A binder to the helix-turn-helix type 11 domain-containing protein of Marinilactibacillus faces a mixed chemical problem. The site places leucines and aromatic rings, which favor burial, beside charged side chains and backbone groups that need polar partners once water is displaced. The binder here is a nanobody, numbered sequentially along its chain. All structures and binding effects are computed estimates that await experimental confirmation.

Target sequence: MSSKKDREQKLLLFLSKKQSYMTSEELSSQLEISRKTVYRIIKDINEAFPKGDLILSEKGRVKILY

Starting nanobody: QVQLVESGGGLVQPRGSLRLSCAASGFTSDTYGMSWYRQAPGKEREMVSTIIIAINRINYSDSVKGRFTISRDNAKNTVYLHMNSLKPEDTAVYYCNAALRGGSPWGQGTQVTVSS

Computed backbone of the complex, before any changes:
């Protein structure tokens, strides 16, 4: 099973390859984890940034804001 | 404990240049990114530039694109902001920020003043 740090890096890499949003279902499938775990990882990453806004979530889709 | 110290601010004429430095100590392997923010009097602190380390991605605010360059020296654990073509609107306190698991510490800030 992948470590949490390994999953965070993989999630960021998948998002960085897209110019547009990805669905949480796509990330769940690619990372082989639940959608609940996808959102938890996103929350943990965002909490490291001053405005909590590295990864935007809209209508079940996500992307890196900057 | 991570500590960030900015330097390189000062008074400069319009169209001039400055290089800001952010020396970081106490870093852990949990660093997601490094950023420069700025705050002018009466305004909110705003992002100027960010390095997302895990994916080696650099972003700039629209107001500074083409004029500012962020870089990082891993050997010195230092982040730089190279500021060119400075304008009076760039006058602000500039802050370094580290995006860490569990927090995002700030430096003390360094004043940049672009005189008329």
């Amino acid at each position: 099973m992948s470590s949490k740090k390994d999953r965070e890096q993989k999630l960021l890499l998948f998002l960085s390859k897209k110019q547009s949003y990805m669905t949480s279902e796509e990330l769940s499938s690619q990372l082989e984890i639940s959608r609940k775990t996808v959102y938890r990882i996103i929350k943990d990453i965002n909490e490291a940034f001053p405005k909590g806004d590295l990864i935007l979530s809209e209508k079940g889709r996500v992307k890196i804001l900057y | 404990q991570v500590q960030l110290v900015e330097s390189g601010g000062g008074l400069v004429q319009p169209r001039g240049s400055l290089r800001l430095s952010c020396a970081a100590s106490g870093f852990t392997s949990d660093t997601y990114g490094m950023s420069w923010y700025r705050q002018a009097p009466g305004k909110e602190r705003e992002m100027v530039s960010t390095i997302i380390i895990a994916i080696n991605r650099i972003n700039y605010s629209d107001s500074v694109k083409g004029r500012f360059t962020i870089s990082r020296d891993n050997a010195k654990n230092t982040v730089y902001l190279h500021m060119n073509s400075l304008k009076p609107e760039d006058t602000a306190v500039y802050y370094c920020n580290a995006a860490l698991r569990g927090g995002s510490p700030w430096g003390q800030g360094t004043q940049v003043t672009v005189s008329s």

Each trial is compared with the reference, the best design so far, which is initially the starting nanobody.

The first trial is p.Tyr32Phe + p.Asn97Asp + p.Gly103Ala. In CDR1, Tyr32 hydrogen-bonds to target Glu8 and rests against Ile45, Ala48 and Phe49; in CDR3, Asn97 meets target Pro50 and Gly103 grazes Ala48. The prediction is that binding falls sharply, and no reliable pose emerges. The lost hydroxyl or a carboxylate beside proline could be responsible.

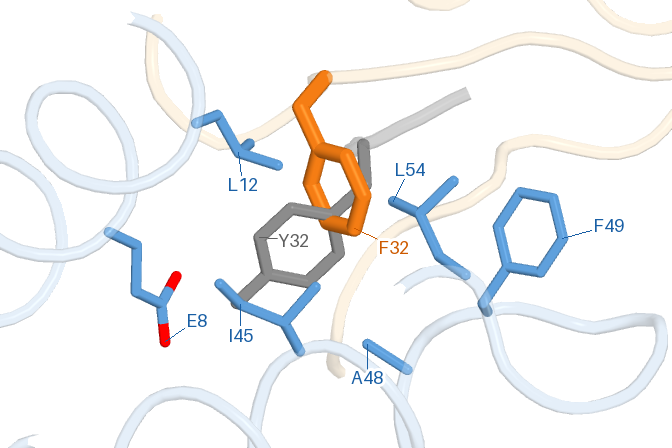
The p.Tyr32Phe swap near target Glu8, Ala48 and Phe49, with the old side chain gray, the new one orange and target residues blue. The close-ups each come from a single predicted structure, whose polar contacts are dashed; only those that persist from model to model count as bonds in the text.

Next comes p.Asp30Gly + p.Tyr32Phe + p.Ile55Val. Besides Tyr32, this alters Asp30, which brushes target Lys5, and CDR2 Ile55, which lies against target Leu12, Leu13 and Ser16. The combination is predicted to be strongly unfavorable for binding. The placement is uncertain, but valine may cover the leucines less well, compounding the missing hydroxyl.

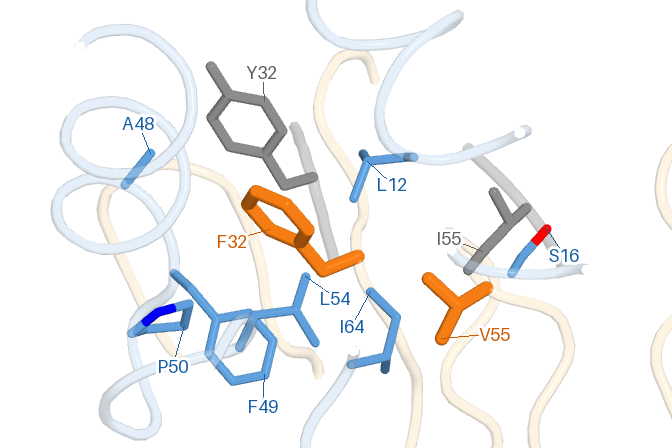
The p.Tyr32Phe + p.Ile55Val swaps, with target Leu12, Ser16 and Phe49.

In p.Arg57Tyr + p.Ser104Phe, aromatic rings replace CDR2 Arg57, hydrogen-bonded to the backbone of target Tyr66, and CDR3 Ser104, which touches target Pro50. Modelling suggests much poorer binding. No dependable structure results, so crowding by either ring is only a possibility.

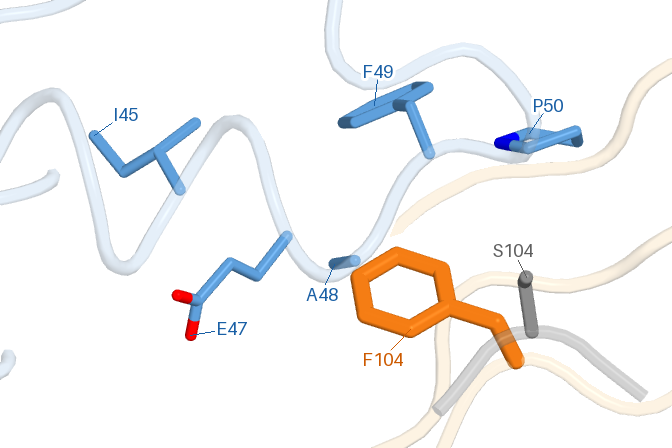
The p.Ser104Phe swap laid onto the reference pose, near target Glu47, Ala48 and Pro50.

The swaps p.Ala99Ser + p.Leu100Tyr + p.Ser104Gln all fall in CDR3, where Ala99 sits against target Ala48 and Phe49, Leu100 skims Ala48, and Ser104 meets Pro50. Predicted binding is worse than that of the reference. Yet Ser99 hydrogen-bonds to the backbone of target Ala48, and Gln104 to that of Glu47 and Phe49, while Tyr100 stays peripheral. The new bonds may not repay the cost of stripping water from these polar groups.

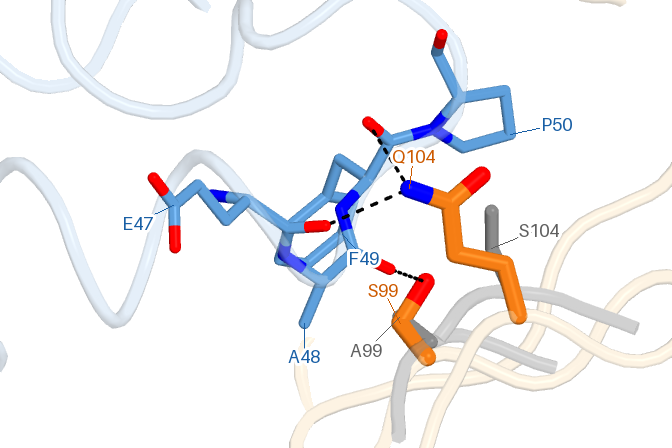
The p.Ala99Ser + p.Ser104Gln swaps beside target Glu47, Ala48, Phe49 and Pro50.

With p.Ile55Tyr + p.Leu100Val + p.Ser104Tyr, the affected contacts are those of Ile55 with the target's helical leucines, Leu100 with Ala48, and Ser104 with Pro50. Placed in the reference, these swaps shift computed binding far downward. The complex cannot be modelled with confidence; either tyrosine may be too bulky.

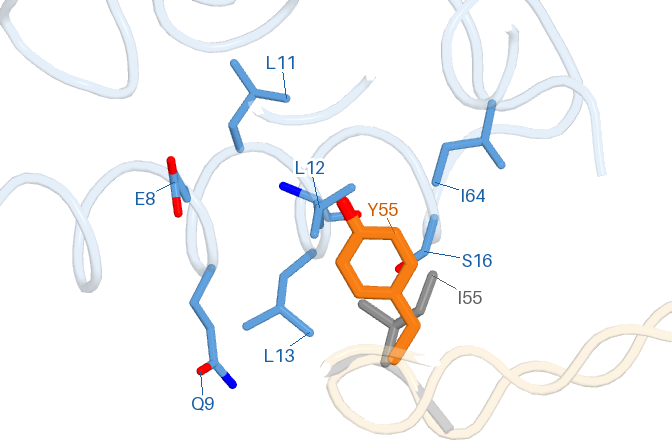
The p.Ile55Tyr swap laid onto the reference pose, near target Leu12, Leu13 and Ser16.

The pair p.Ile52Arg + p.Asn59Met changes CDR2, where Ile52 contacts target Leu54 and Asn59 contacts target Tyr66. Here predicted binding is far down, without a trustworthy pose. Burying arginine against leucine is a plausible cost, although methionine's part is unknown.

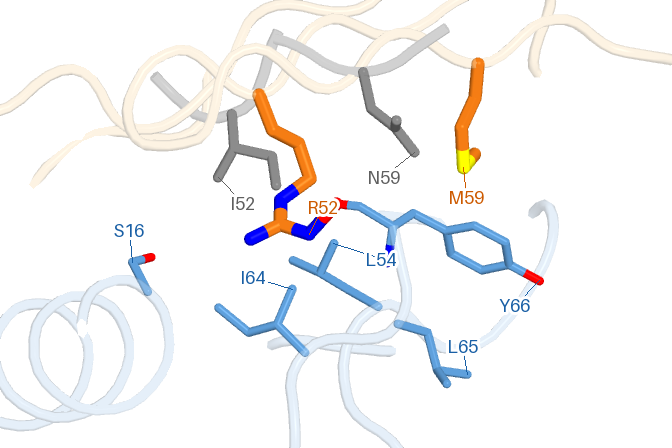
The p.Ile52Arg + p.Asn59Met swaps near target Leu54, Ile64 and Tyr66.

The trial p.Tyr32Arg + p.Ile55Leu + p.Ser104Phe revisits the residues facing target Glu8 and Phe49, Leu12 and Leu13, and Pro50, respectively. It is computed to be highly unfavorable, and the binder finds no clear placement. Arginine could in principle pair with Glu8, but may be a poor substitute for a ring among nonpolar neighbors; the other swaps could also contribute.

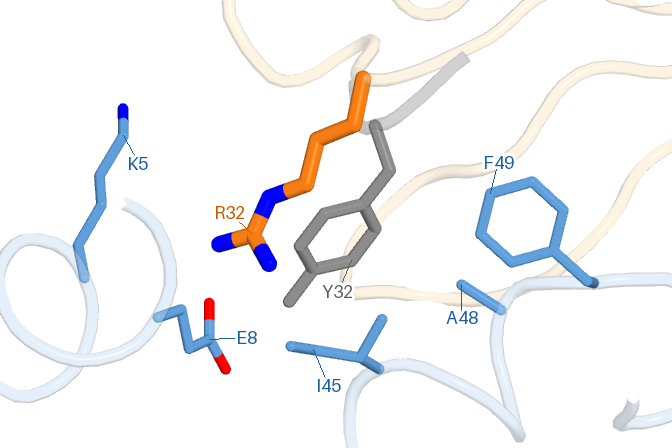
The p.Tyr32Arg swap laid onto the reference pose, near target Glu8, Ile45 and Phe49.

On its own, p.Asn97Lys replaces the small amide lying against target Pro50. The calculation suggests poorer binding and leaves the pose in doubt. Proline offers no countercharge, which may explain why neither lysine here nor aspartate earlier appears in an improved design.

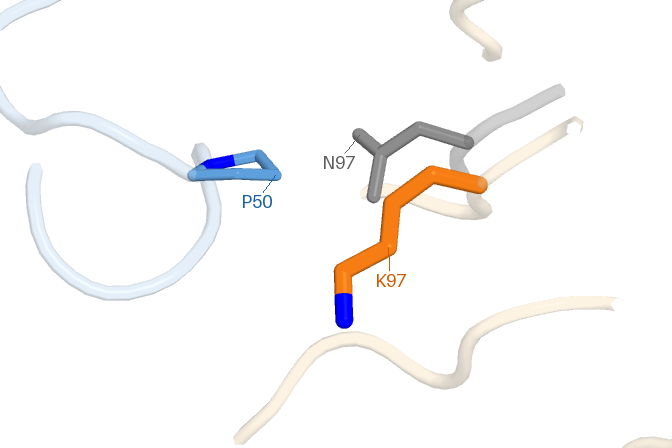
The p.Asn97Lys swap beside target Pro50.

In p.Ile52Asp + p.Ile55Asp, acids replace the isoleucines covering target Leu54, Leu12 and Leu13. Binding is expected to be far worse than that of the reference. No credible pose is found, consistent with the cost of exchanging hydrophobic contact for buried charge.

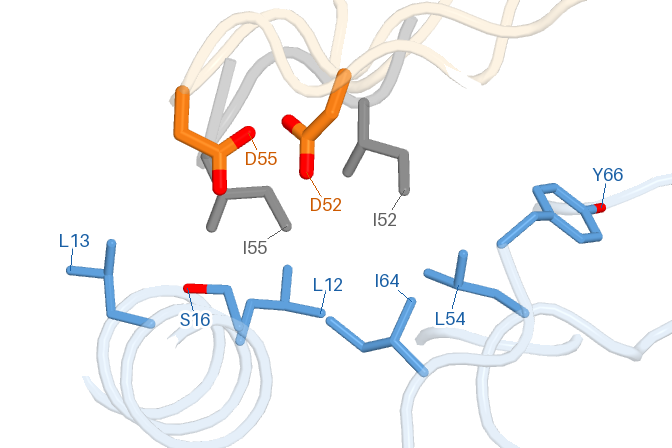
The p.Ile52Asp + p.Ile55Asp swaps laid onto the reference pose, near target Leu12, Leu13 and Leu54.

The single swap p.Ser104Asn enlarges the serine next to target Pro50. It leaves predicted binding about where it was. Asn104 hydrogen-bonds to the backbone of target Glu47 and Ala48 and leans on Ala48 instead of Pro50, apparently an even trade.

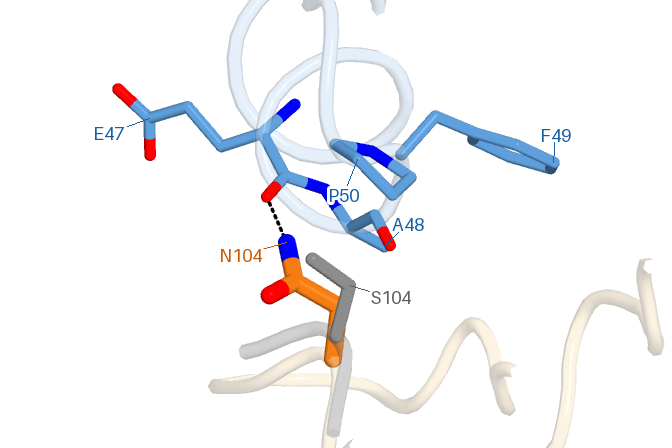
The p.Ser104Asn swap beside target Glu47, Ala48 and Pro50.

In p.Ala54Met + p.Arg101Ser, CDR2 Ala54 only just reaches target Gln9, Leu12 and Leu13, while CDR3 Arg101 forms a salt bridge with target Glu8 but lies near the like charge of Lys4. Computed binding is up, and this design becomes the reference. Met54 lies along target Lys5, Gln9 and Leu12, with its backbone hydrogen-bonded to Gln9; Ser101 merely brushes Ala48, and framework Met47 gains contact with target Tyr66. Fuller coverage of the helix, relief of repulsion, or both may outweigh the lost salt bridge.

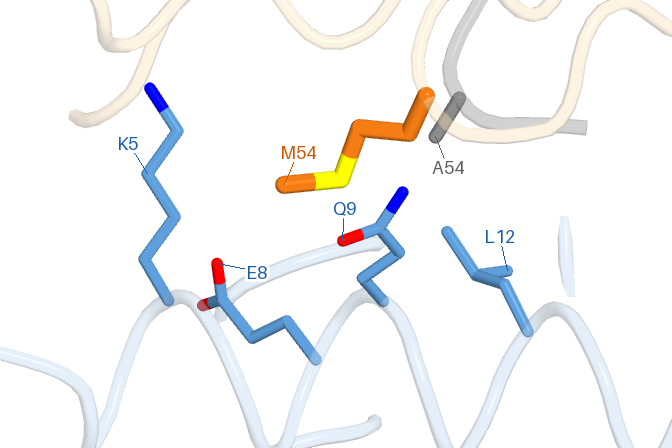
The p.Ala54Met swap against target Lys5, Glu8, Gln9 and Leu12.

The trial p.Met54Asp + p.Arg57Ile replaces that methionine and the arginine, which now touches target Ile64 as well as the Tyr66 backbone. The pair is predicted to be very unfavorable, with no reliable pose. Aspartate would probably cover less of the helix and bring negative charge near target Glu8, while the isoleucine side chain cannot hydrogen-bond.

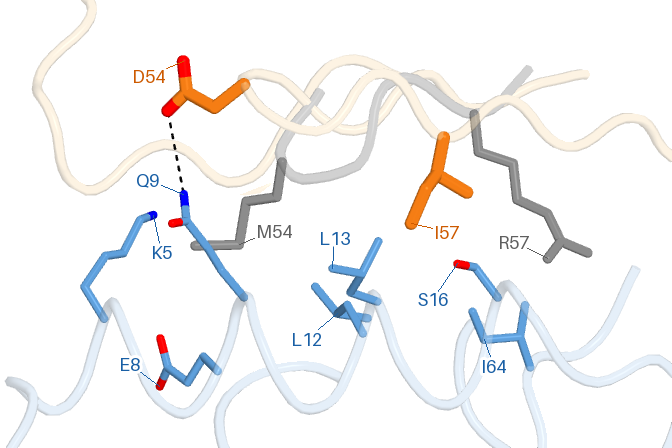
The p.Met54Asp + p.Arg57Ile swaps, with target Glu8, Leu12 and Ile64.

In p.Ser29Asp + p.Arg57Gln + p.Ser104Gly, CDR1 Ser29 by now barely reaches target Lys5, Arg57 meets Ile64 and Tyr66, and Ser104 meets Pro50. Modelling suggests better binding, and all these swaps enter the reference. Asp29 has no lasting target contact, Gln57 hydrogen-bonds to target Ser16, and Gly104 grazes Ala48. Binder Gly103 gains a backbone-to-backbone hydrogen bond with target Glu47, perhaps because the neighboring glycine lets the loop settle, though no swap can be credited alone.

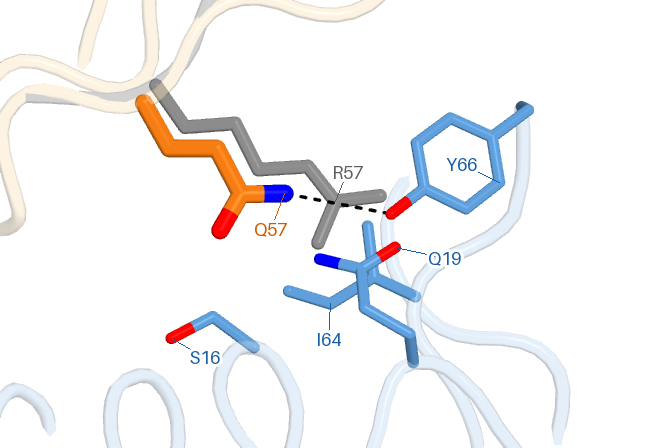
The p.Arg57Gln swap near target Ser16, Ile64 and Tyr66.

The swap p.Leu100Ile changes the branching of a residue that skims target Glu47 and Ala48. Predicted binding is on par with that of the reference, so leucine stays. Ile100 only brushes Ala48, probably too peripheral for its shape to matter much.

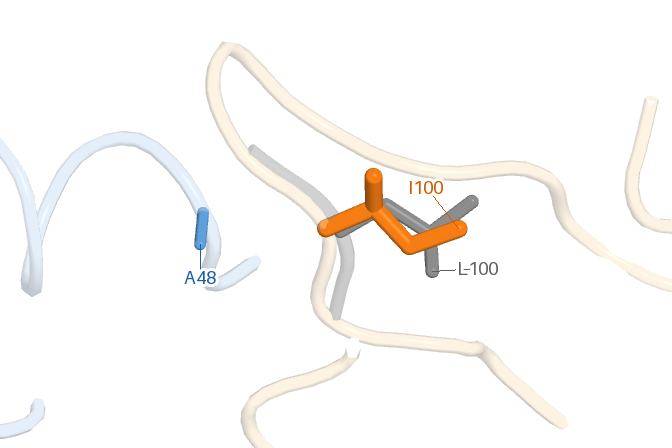
The p.Leu100Ile swap near target Ala48.

With p.Gly33Ala, a methyl group is added to a CDR1 residue that scarcely touches target Phe49. This shifts computed binding favorably and is carried forward. Ala33 now rests on the ring, suggesting that it fills a small nonpolar gap; it may also stiffen the loop.

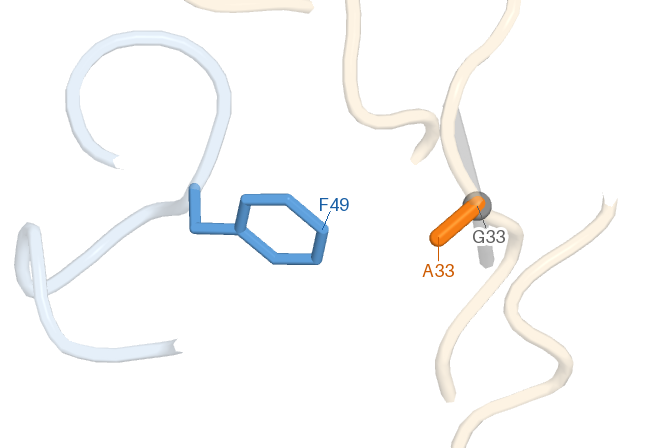
The p.Gly33Ala swap beside target Phe49.

Tested alone, p.Tyr32Phe removes the hydroxyl from a residue that now hydrogen-bonds to target Lys5 and Glu8 and lies against Glu8, Ala48 and Phe49. The prediction is that binding is down, so tyrosine stays. Phe32 keeps the packing but loses the hydrogen bonds, which points to the hydroxyl as a contributor in its own right.

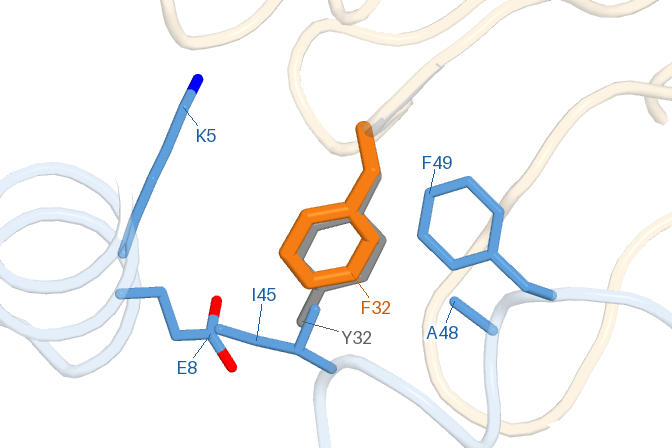
The p.Tyr32Phe swap among target Lys5, Glu8, Ala48 and Phe49.

The best design therefore carries p.Ser29Asp + p.Gly33Ala + p.Ala54Met + p.Arg57Gln + p.Arg101Ser + p.Ser104Gly. It is predicted to bind far better than the starting nanobody, with a confidently modelled interface.

Final nanobody: QVQLVESGGGLVQPRGSLRLSCAASGFTDDTYAMSWYRQAPGKEREMVSTIIIMINQINYSDSVKGRFTISRDNAKNTVYLHMNSLKPEDTAVYYCNAALSGGGPWGQGTQVTVSS

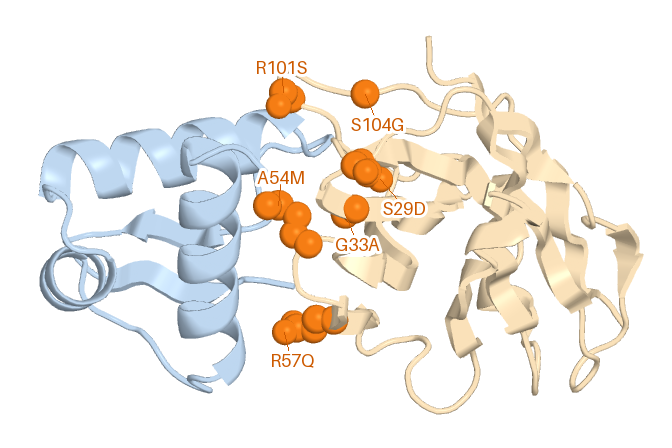
The final complex, with the target pale blue, the binder pale orange and side chains that differ from the start as orange spheres.

The predictions favor a binder that covers this target's nonpolar patches closely and supplies polar partners at their edges. Single swaps support tyrosine at binder position 32, bridging the target's charged Lys5 and Glu8 and its Phe49, and alanine at 33 against the same ring. Combined swaps suggest methionine at 54 and isoleucine at 55 along the Leu12 helix, isoleucine at 52 against target Leu54, and glycine at 104, beside the backbone bond from Gly103 to target Glu47. Binder Tyr37, Asn97 and Trp106 surround target Pro50, Ala99 meets target Ala48 and Phe49, and binder Tyr37, Met47, Thr50 and Asn59 engage target Tyr66, although most of these were never varied.

The predictions disfavor lysine at binder position 97 and loss of the Tyr32 hydroxyl. Less directly, they argue against charges at 52, 54 and 55 and aromatic rings at 104. Extra side-chain hydrogen bonds to the target backbone around Ala48 bring no predicted gain in the variants tried, whereas a well-placed methyl group against Phe49 does.